The site targeted here, on pyridoxamine 5'-phosphate oxidase from an unclassified Brooklawnia, poses a problem of mixed charge. A helix, several strands and their connecting loops present acidic and basic side chains among small nonpolar patches, and a binder must make up for the water it strips from any polar group it buries.

Target sequence: MTIPVDVDQLAKVLGRFGPGYLLTLKPPQADGPAVKVHCVDPVFDDGRLLVPCEHRSAIDNAGQDPRVTIVWPPLVHHGHSLIVDGSAAVHRDRLVVDIVGAILHRPDAHSDGPDWVFGD

Starting antibody Fv: VH: EVKLLESGGGLVQPGGSQKLSCAASGFSFDGFRMSWVRQAPGKGLEWIGEIKAKTGETNYTPSLKDKFIISRDNAKNTLYLQMSKVRSEDTALYYCARGYNSALAYWGQGTTLTVSS VL: DIVMTQAAFSNPVTLGTSASISCRSSKSVLSDRGEYELYWYLQKPGQSPQLLIYQASNRFSGVPDRFSSSGSGTDFTLRISRVEAEDVGVYYCAQNLDGLTTFGGGTKLEIK

The two are predicted to dock like this:
């Protein structure tokens, strides 16, 4: 089950989650898994996500391929995950992520968890 | 739907003070920078300043820095513009605007301040 | 302060043809992120301004693809292909380098 999230509401949606996980793409010929994952605390600011990230591999990967995904797990059992796809630019010690799309997602097997209700 | 509604304009005496408000709805107010822009009758747009979403930091057009104070109340979804020592050249339509990637993406209809002698 | 310069009037255009509006900044509007902090707004008669283009080349949501912007450094052009009657108004460029916004004087688009 997928629910689109408008950028105009994303700051409020983020307030219902804990830390996120940043996925970056390794170079095509790198050994091992294609994706590197780091725990991050992204901040929504004026239509972008600011991702403080001191991990060199995430910064290097984003510099080579700007496609990134950030996933926030639900804080409640069988709740929704927040998934944001974006395009990252490296700026100093952080990533500035232009948002391509944002969704709330859970598998059908988790439909016994609470429904998502927008609003305050 | 993003909505911005300015208020607090009207007739003000020269040398006086005025506070304008901008009521916001339809978006996560505390996630976006907010700005004030004015337009004197028959003239172009003049940026007054902005206030950041997270830090509350303000920036102003340098020549206007001592005349205006921008503030926001995120609990009330309201942007404010405090003016002091108004003069006839401050007669204008005052817009509030919501940011998006540093642009002024959504604008209110404006509220008119008239400074008369 | 960065001064934004525009001609006050464009050449009048025939409906369905192309128009171009120029904007020049007094210094480069390239940020340390590598983005041009150049913005285009339209103010139709009796209306509030509306955003057309942000960061030199990105159309804002809902803006028709007949609007485009080109340029670099200090010289930028807004192009409107297939001009329609609803495109009449005053076009402003603006820069937002270092958190300070300045508008150009505006260019009035006129239809023949």
């Amino acid at each position: 089950m997928t629910i689109p999230v408008d950028v105009d509401q994303l700051a409020k949606v983020l307030g219902r989650f804990g830390p996120g996980y940043l996925l970056t793409l390794k170079p095509p010929q790198a050994d091992g898994p294609a994706v590197k994952v780091h725990c991050v605390d992204p901040v929504f600011d004026d239509g972008r996500l600011l991702v403080p990230c001191e991990h060199r591999s995430a910064i290097d990967n984003a510099g080579q391929d700007p496609r990134v995904t950030i996933v926030w797990p639900p804080l409640v059992h069988h709740g929704h995950s927040l998934i944001v796809d974006g395009s990252a630019a490296v700026h100093r010690d952080r990533l500035v992520v232009d948002i391509v799309g944002a969704i709330l997602h859970r598998p059908d097997a988790h439909s016994d968890g609470p429904d998502w209700v927008f609003g305050d | 739907e993003v909505k911005l509604l300015e208020s607090g304009g009207g007739l003000v005496q020269p040398g006086g003070s005025q506070k304008l408000s901008c009521a916001a709805s339809g978006f996560s107010f505390d996630g976006f920078r907010m700005s004030w822009v004015r337009q004197a009758p028959g003239k172009g747009l003049e940026w007054i300043g902005e206030i950041k979403a997270k830090t509350g930091e303000t920036n102003y057009t340098p020549s206007l820095k001592d005349k205006f104070i921008i503030s926001r109340d995120n609990a009330k979804n309201t942007l404010y513009l405090q003016m002091s020592k108004v003069r006839s050249e401050d007669t204008a339509l005052y817009y509030c605007a919501r940011g998006y990637n540093s642009a002024l993406a959504y604008w209110g209809q404006g509220t008119t301040l008239t400074v008369s002698s | 302060d960065i001064v934004m310069t525009q001609a006050a009037f464009s050449n009048p255009v025939t409906l369905g043809t192309s128009a171009s509006i120029s904007c020049r900044s007094s210094k480069s509007v390239l940020s340390d992120r590598g983005e041009y902090e150049l913005y285009w707004y339209l103010q139709k008669p009796g209306q509030s301004p509306q955003l057309l283009i942000y960061q030199a080349s990105n159309r804002f949501s809902g803006v028709p693809d007949r609007f485009s912007s080109s340029g670099s450094g200090t010289d930028f052009t807004l192009r409107i292909s297939r001009v329609e009657a609803e495109d009449v108004g005053v076009y402003y460029c603006a820069q937002n380098l270092d958190g300070l916004t300045t508008f150009g004087g505006g260019t009035k688009l006129e239809i023949k």

All structures and binding outcomes here are computed predictions, not measurements. Antibody residues carry the prefix VH or VL and are numbered sequentially along each chain; unprefixed residues belong to the target.

Initially, VH residues 26 to 28 lie against the target helix, and VH R98 pairs with D8. CDR-H1 and CDR-H3 converge on D46 in a loop, while VL meets R48, H91, R92 and V96. Each candidate is made from, and compared with, the best design so far, called the reference.

## Candidate 1: VH G26N and VH D30G

The thing to know about this pair is that it greatly weakens the predicted interaction. In the reference, the VH G26 backbone hydrogen-bonds to Q9, and VH D30 only grazes A11. The candidate cannot be placed reliably on the target. Exchanging glycines may reshape CDR-H1, though either mutation could be responsible.

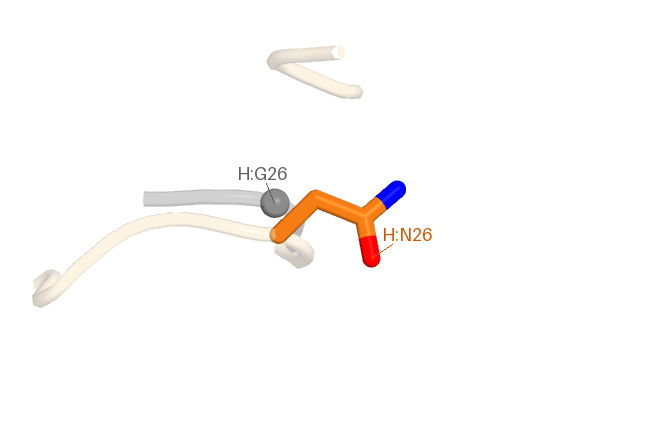
VH G26N overlaid on the reference pose, with the old side chain gray and the new one orange; target residues, blue in close-ups, are too distant to appear here. Dashes in these pictures mark polar contacts in a single prediction; the discussion ignores those that don't recur across predictions.

## Candidate 2: VH S28R and VL R33E

Status of this pair: predicted affinity falls far below the reference. VH S28 hydrogen-bonds to the helix backbone at D8, Q9 and K12, while VL R33 rests against H91 and V96. No dependable binding geometry emerges after mutation. Arginine may crowd the helix, but that cannot be separated from the VL charge reversal.

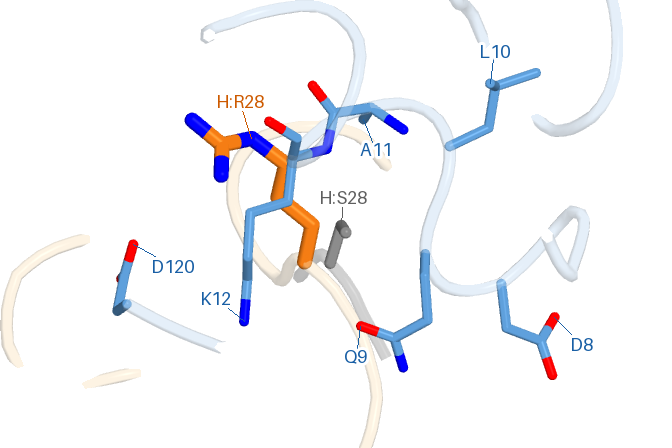
VH S28R overlaid on the reference pose, beside target residues D8 to K12.

## Candidate 3: VH S28A

When VH S28A is introduced into the reference, predicted binding improves. Alanine gives up the hydroxyl's hydrogen bonds, keeps the backbone bond to D8 and nestles against Q9 and K12. Elsewhere, VH K54 loses contact with V43. A helix largely satisfies its own backbone groups, so a methyl may fit here at less cost than a hydroxyl that must shed water. This candidate becomes the reference.

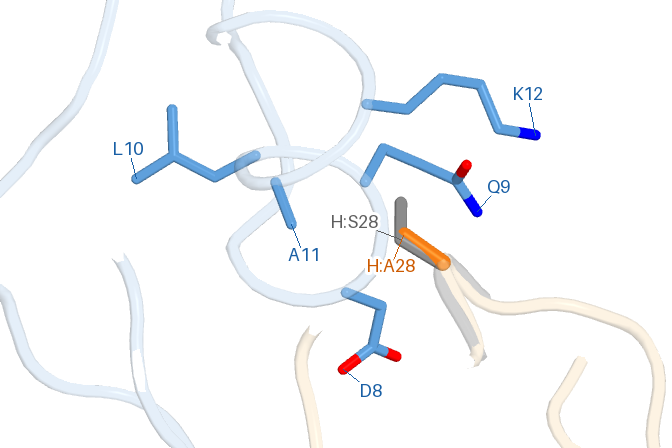
VH S28A beside target residues D8 to K12.

## Candidate 4: VL R33I

The predicted outcome of VL R33I for target engagement is a large loss. The arginine lies against H91 and near the like-charged R48, so removing its charge looks attractive, yet isoleucine yields no trustworthy complex. A long, flexible side chain may suit this surface better than a branched one, but the contacts leave the cause open.

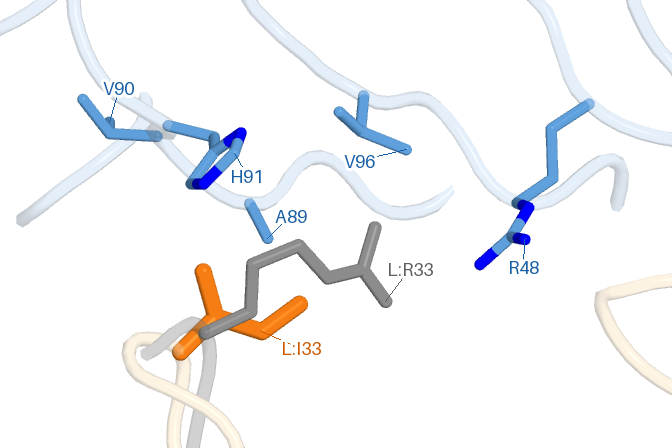
VL R33I overlaid on the reference pose, near target R48, H91 and V96.

## Candidate 5: VH G31R and VH R33K

The thing to know here is that the modelled interaction weakens sharply. Both original residues hydrogen-bond to D46 through their backbones, and VH R33 adds a salt bridge. The candidate's placement is uncertain. Lysine keeps the charge without arginine's flat, branched donor group, and VH position 31 may lack room for a large side chain.

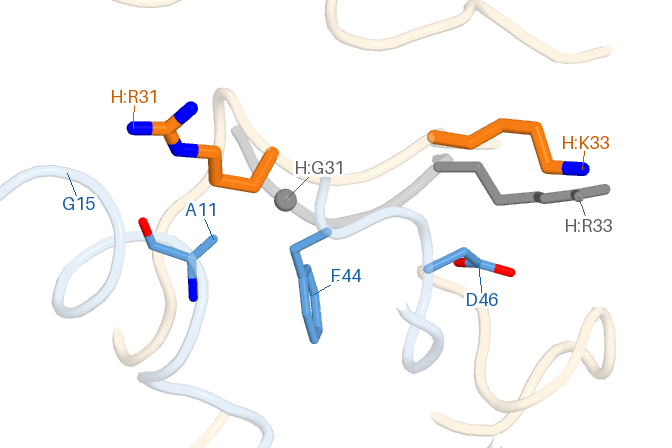
VH G31R and VH R33K overlaid on the reference pose, with target A11, G15, F44 and D46.

## Candidate 6: VH G31Y and VH S102Y

Status of these tyrosines: computed affinity is greatly diminished. In the reference, both positions make backbone hydrogen bonds to D46, and VH S102 also bonds to R48. No reliable complex results, plausibly because one ring or both obstruct the close approach to the target loop.

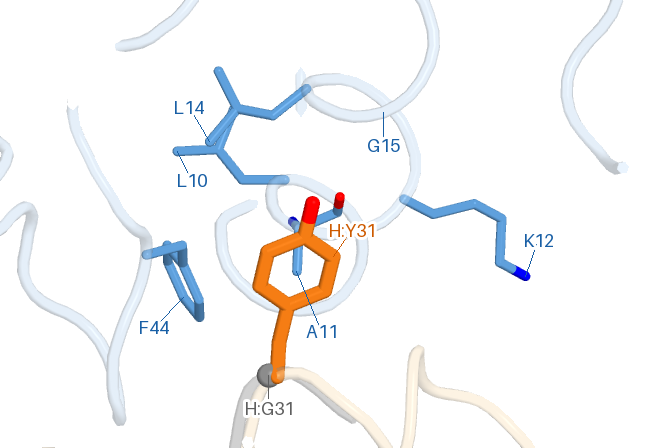
VH G31Y overlaid on the reference pose, near target A11, L14, G15 and F44.

## Candidate 7: VH Y100F and VH N101R

When these mutations enter the reference, modelled binding improves. VH F100 sits on G47 as tyrosine did. VH R101 preserves the backbone bonds to D46 and contact with R48, adding hydrogen bonds to the backbones of G47 and I99 and contact with G47 and D98. VH K54 also returns to V43. Arginine's reach may explain the gain, but neither mutation is tested alone. Both carry forward.

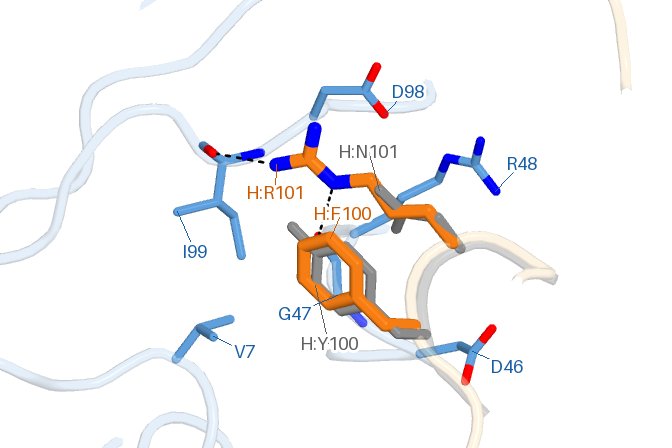
VH N101R and VH Y100F with target V7, D46, G47, R48, D98 and I99.

## Candidate 8: VH R33S and VH G99Q

For target engagement, the expected outcome of this pair is a loss. VH S33 still hydrogen-bonds to D46 but cannot form the salt bridge, and VH Q99, like glycine, only brushes that aspartate. VH R101 and VH S102 each lose backbone bonding to D46, and VH K54 leaves V43. The network around the carboxylate appears to loosen.

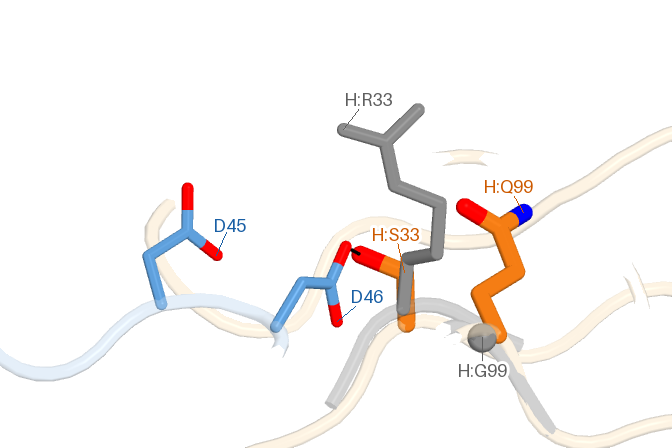
VH R33S and VH G99Q beside target D45 and D46.

## Candidate 9: VH G26E and VH G99P

The thing to know about these mutations is that they severely weaken predicted binding. VH G26 bonds to Q9 and VH G99 skims D46 in the reference, whereas the candidate has no well-defined placement. Glycine permits backbone angles that other residues, especially proline, resist, so either loop may be distorted.

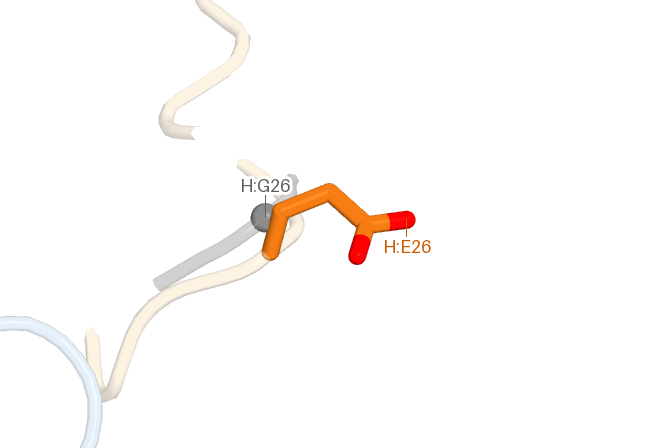
VH G26E, with no target residue near enough to show.

## Candidate 10: VH K54L and VH R101Q

Status of this pair: predicted affinity improves over the reference. VH L54 touches D45 as well as V43, and VH A28 picks up contact with Q9. VH Q101 gives up arginine's reach to G47, D98 and I99 but retains the backbone bonds to D46 and contact with R48. Those longer contacts thus seem dispensable, and leucine may suit the nonpolar V43, although the credit cannot be divided. Both mutations join the reference.

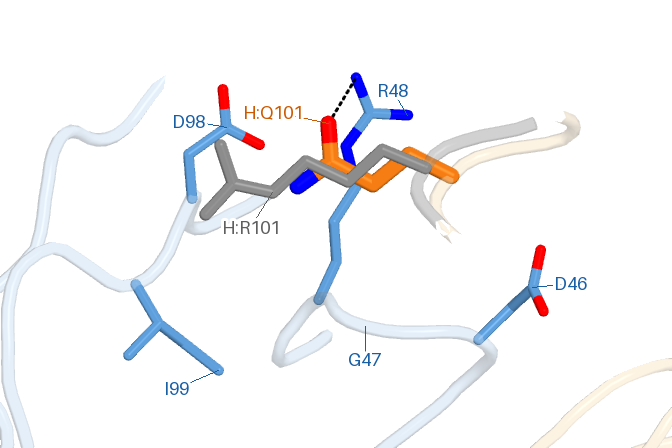
VH R101Q with target D46, G47, R48, D98 and I99.

## Candidate 11: VH A28E

When VH A28E is introduced, predicted binding is much weaker. Glutamate still touches A11 and K12 but loses the backbone bond to D8 and contact with Q9. VH F100 gains V7 and VH Q101 bonds to G47, yet VH F100 loses a backbone bond to D46, and the salt bridges from VL D32 to R92 and VL E35 to R48 disappear. A larger, acidic group near D8 may shift the whole antibody.

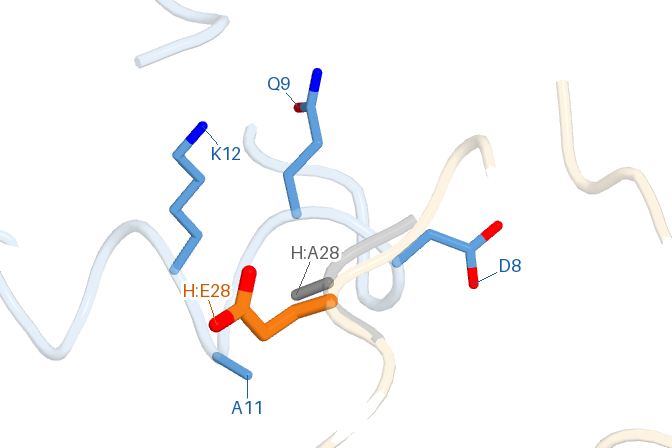
VH A28E beside target D8, Q9, A11 and K12.

## Candidate 12: VH F27H and VH Y106F

The computed outcome of this pair is a large loss of engagement. VH F27 presses against D8, whereas histidine only grazes D8 and Q9. At VH position 106, a marginal contact with D8 fades. The smaller, more polar histidine may support CDR-H1 less well, though the missing tyrosine hydroxyl could also matter.

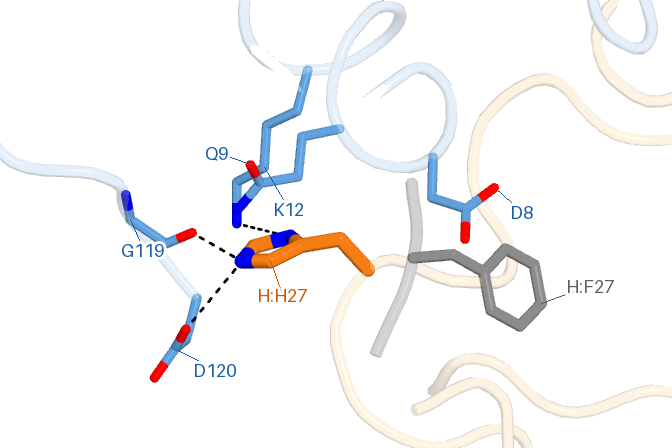
VH F27H with target D8, Q9, K12, G119 and D120.

## Candidate 13: VL Q55K

The thing to know about VL Q55K is that it leaves the predicted interaction about the same. A hydrogen bond to R48 gives way to a positive charge near that arginine. This looks unfavorable, so the contacts do not explain the tolerance. The reference keeps glutamine.

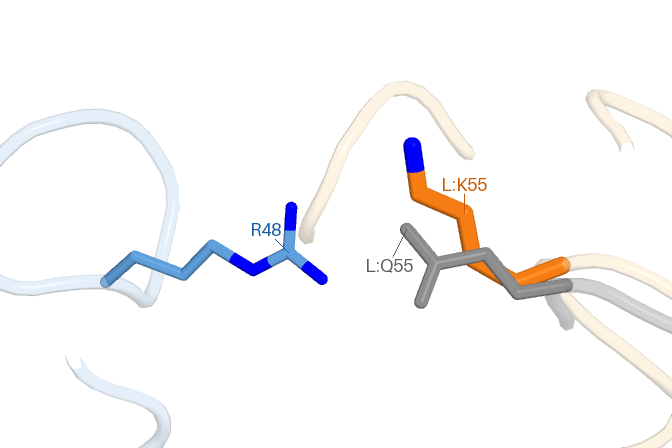
VL Q55K beside target R48.

## Candidate 14: VH G99Y and VL R33Y

Status of this pair: expected affinity drops steeply. In the reference, VH G99 lies at the fringe of D46 and VL R33 covers H91 and V96. The candidate finds no convincing binding arrangement. Either ring may fit poorly, consistent with earlier losses involving these positions.

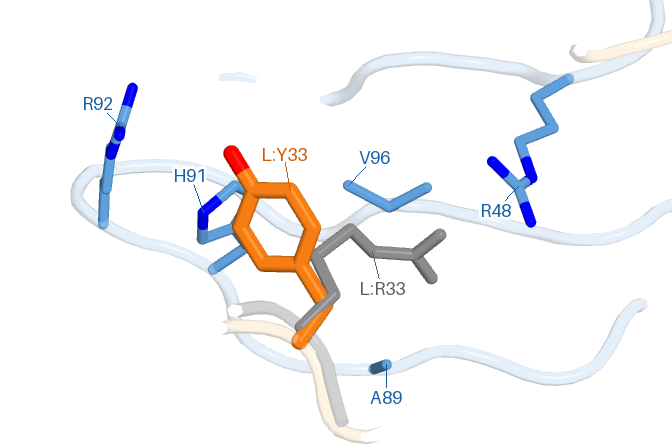
VL R33Y overlaid on the reference pose, near target R48, H91, R92 and V96.

## The resulting design

Candidate 10 is the best overall, with predicted binding far better than the start. It carries VH S28A, VH K54L, VH Y100F and VH N101Q, the last reached by way of arginine.

Final sequence: VH: EVKLLESGGGLVQPGGSQKLSCAASGFAFDGFRMSWVRQAPGKGLEWIGEIKALTGETNYTPSLKDKFIISRDNAKNTLYLQMSKVRSEDTALYYCARGFQSALAYWGQGTTLTVSS VL: DIVMTQAAFSNPVTLGTSASISCRSSKSVLSDRGEYELYWYLQKPGQSPQLLIYQASNRFSGVPDRFSSSGSGTDFTLRISRVEAEDVGVYYCAQNLDGLTTFGGGTKLEIK

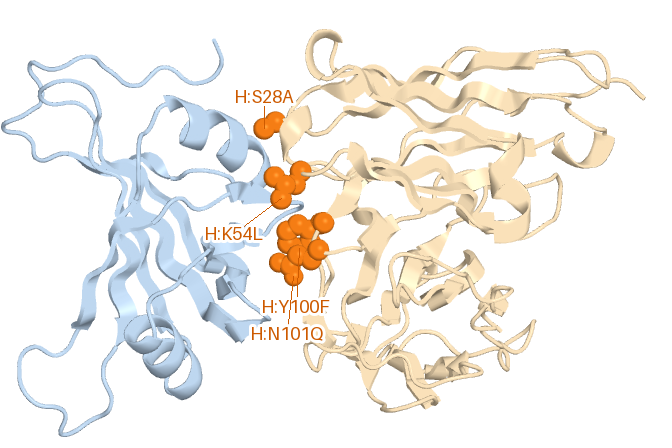
The whole final complex, with the target pale blue, the antibody pale orange and side chains that differ from the start as orange spheres.

The predictions favor a binder that surrounds D46, using a salt bridge from VH R33 and backbone hydrogen bonds from VH residues 31, 33 and 100 to 102. Phenylalanine at VH 100, glutamine at VH 101 and leucine at VH 54 suit this region, though each is supported only in combination. At the helix, the favored arrangement is a small, nonpolar residue at VH 28, with VH F27, VH F32 and VH R98 around D8. VL contributes salt bridges from VL D32 and VL E35, with arginine preferred at VL 33, while VL 55 accepts glutamine or lysine.

The clearest things to avoid are glutamate at VH 28 and isoleucine at VL 33. The predictions also favor keeping the glycines at VH 26, 31 and 99, since every candidate that replaces one fares worse, although always alongside another mutation.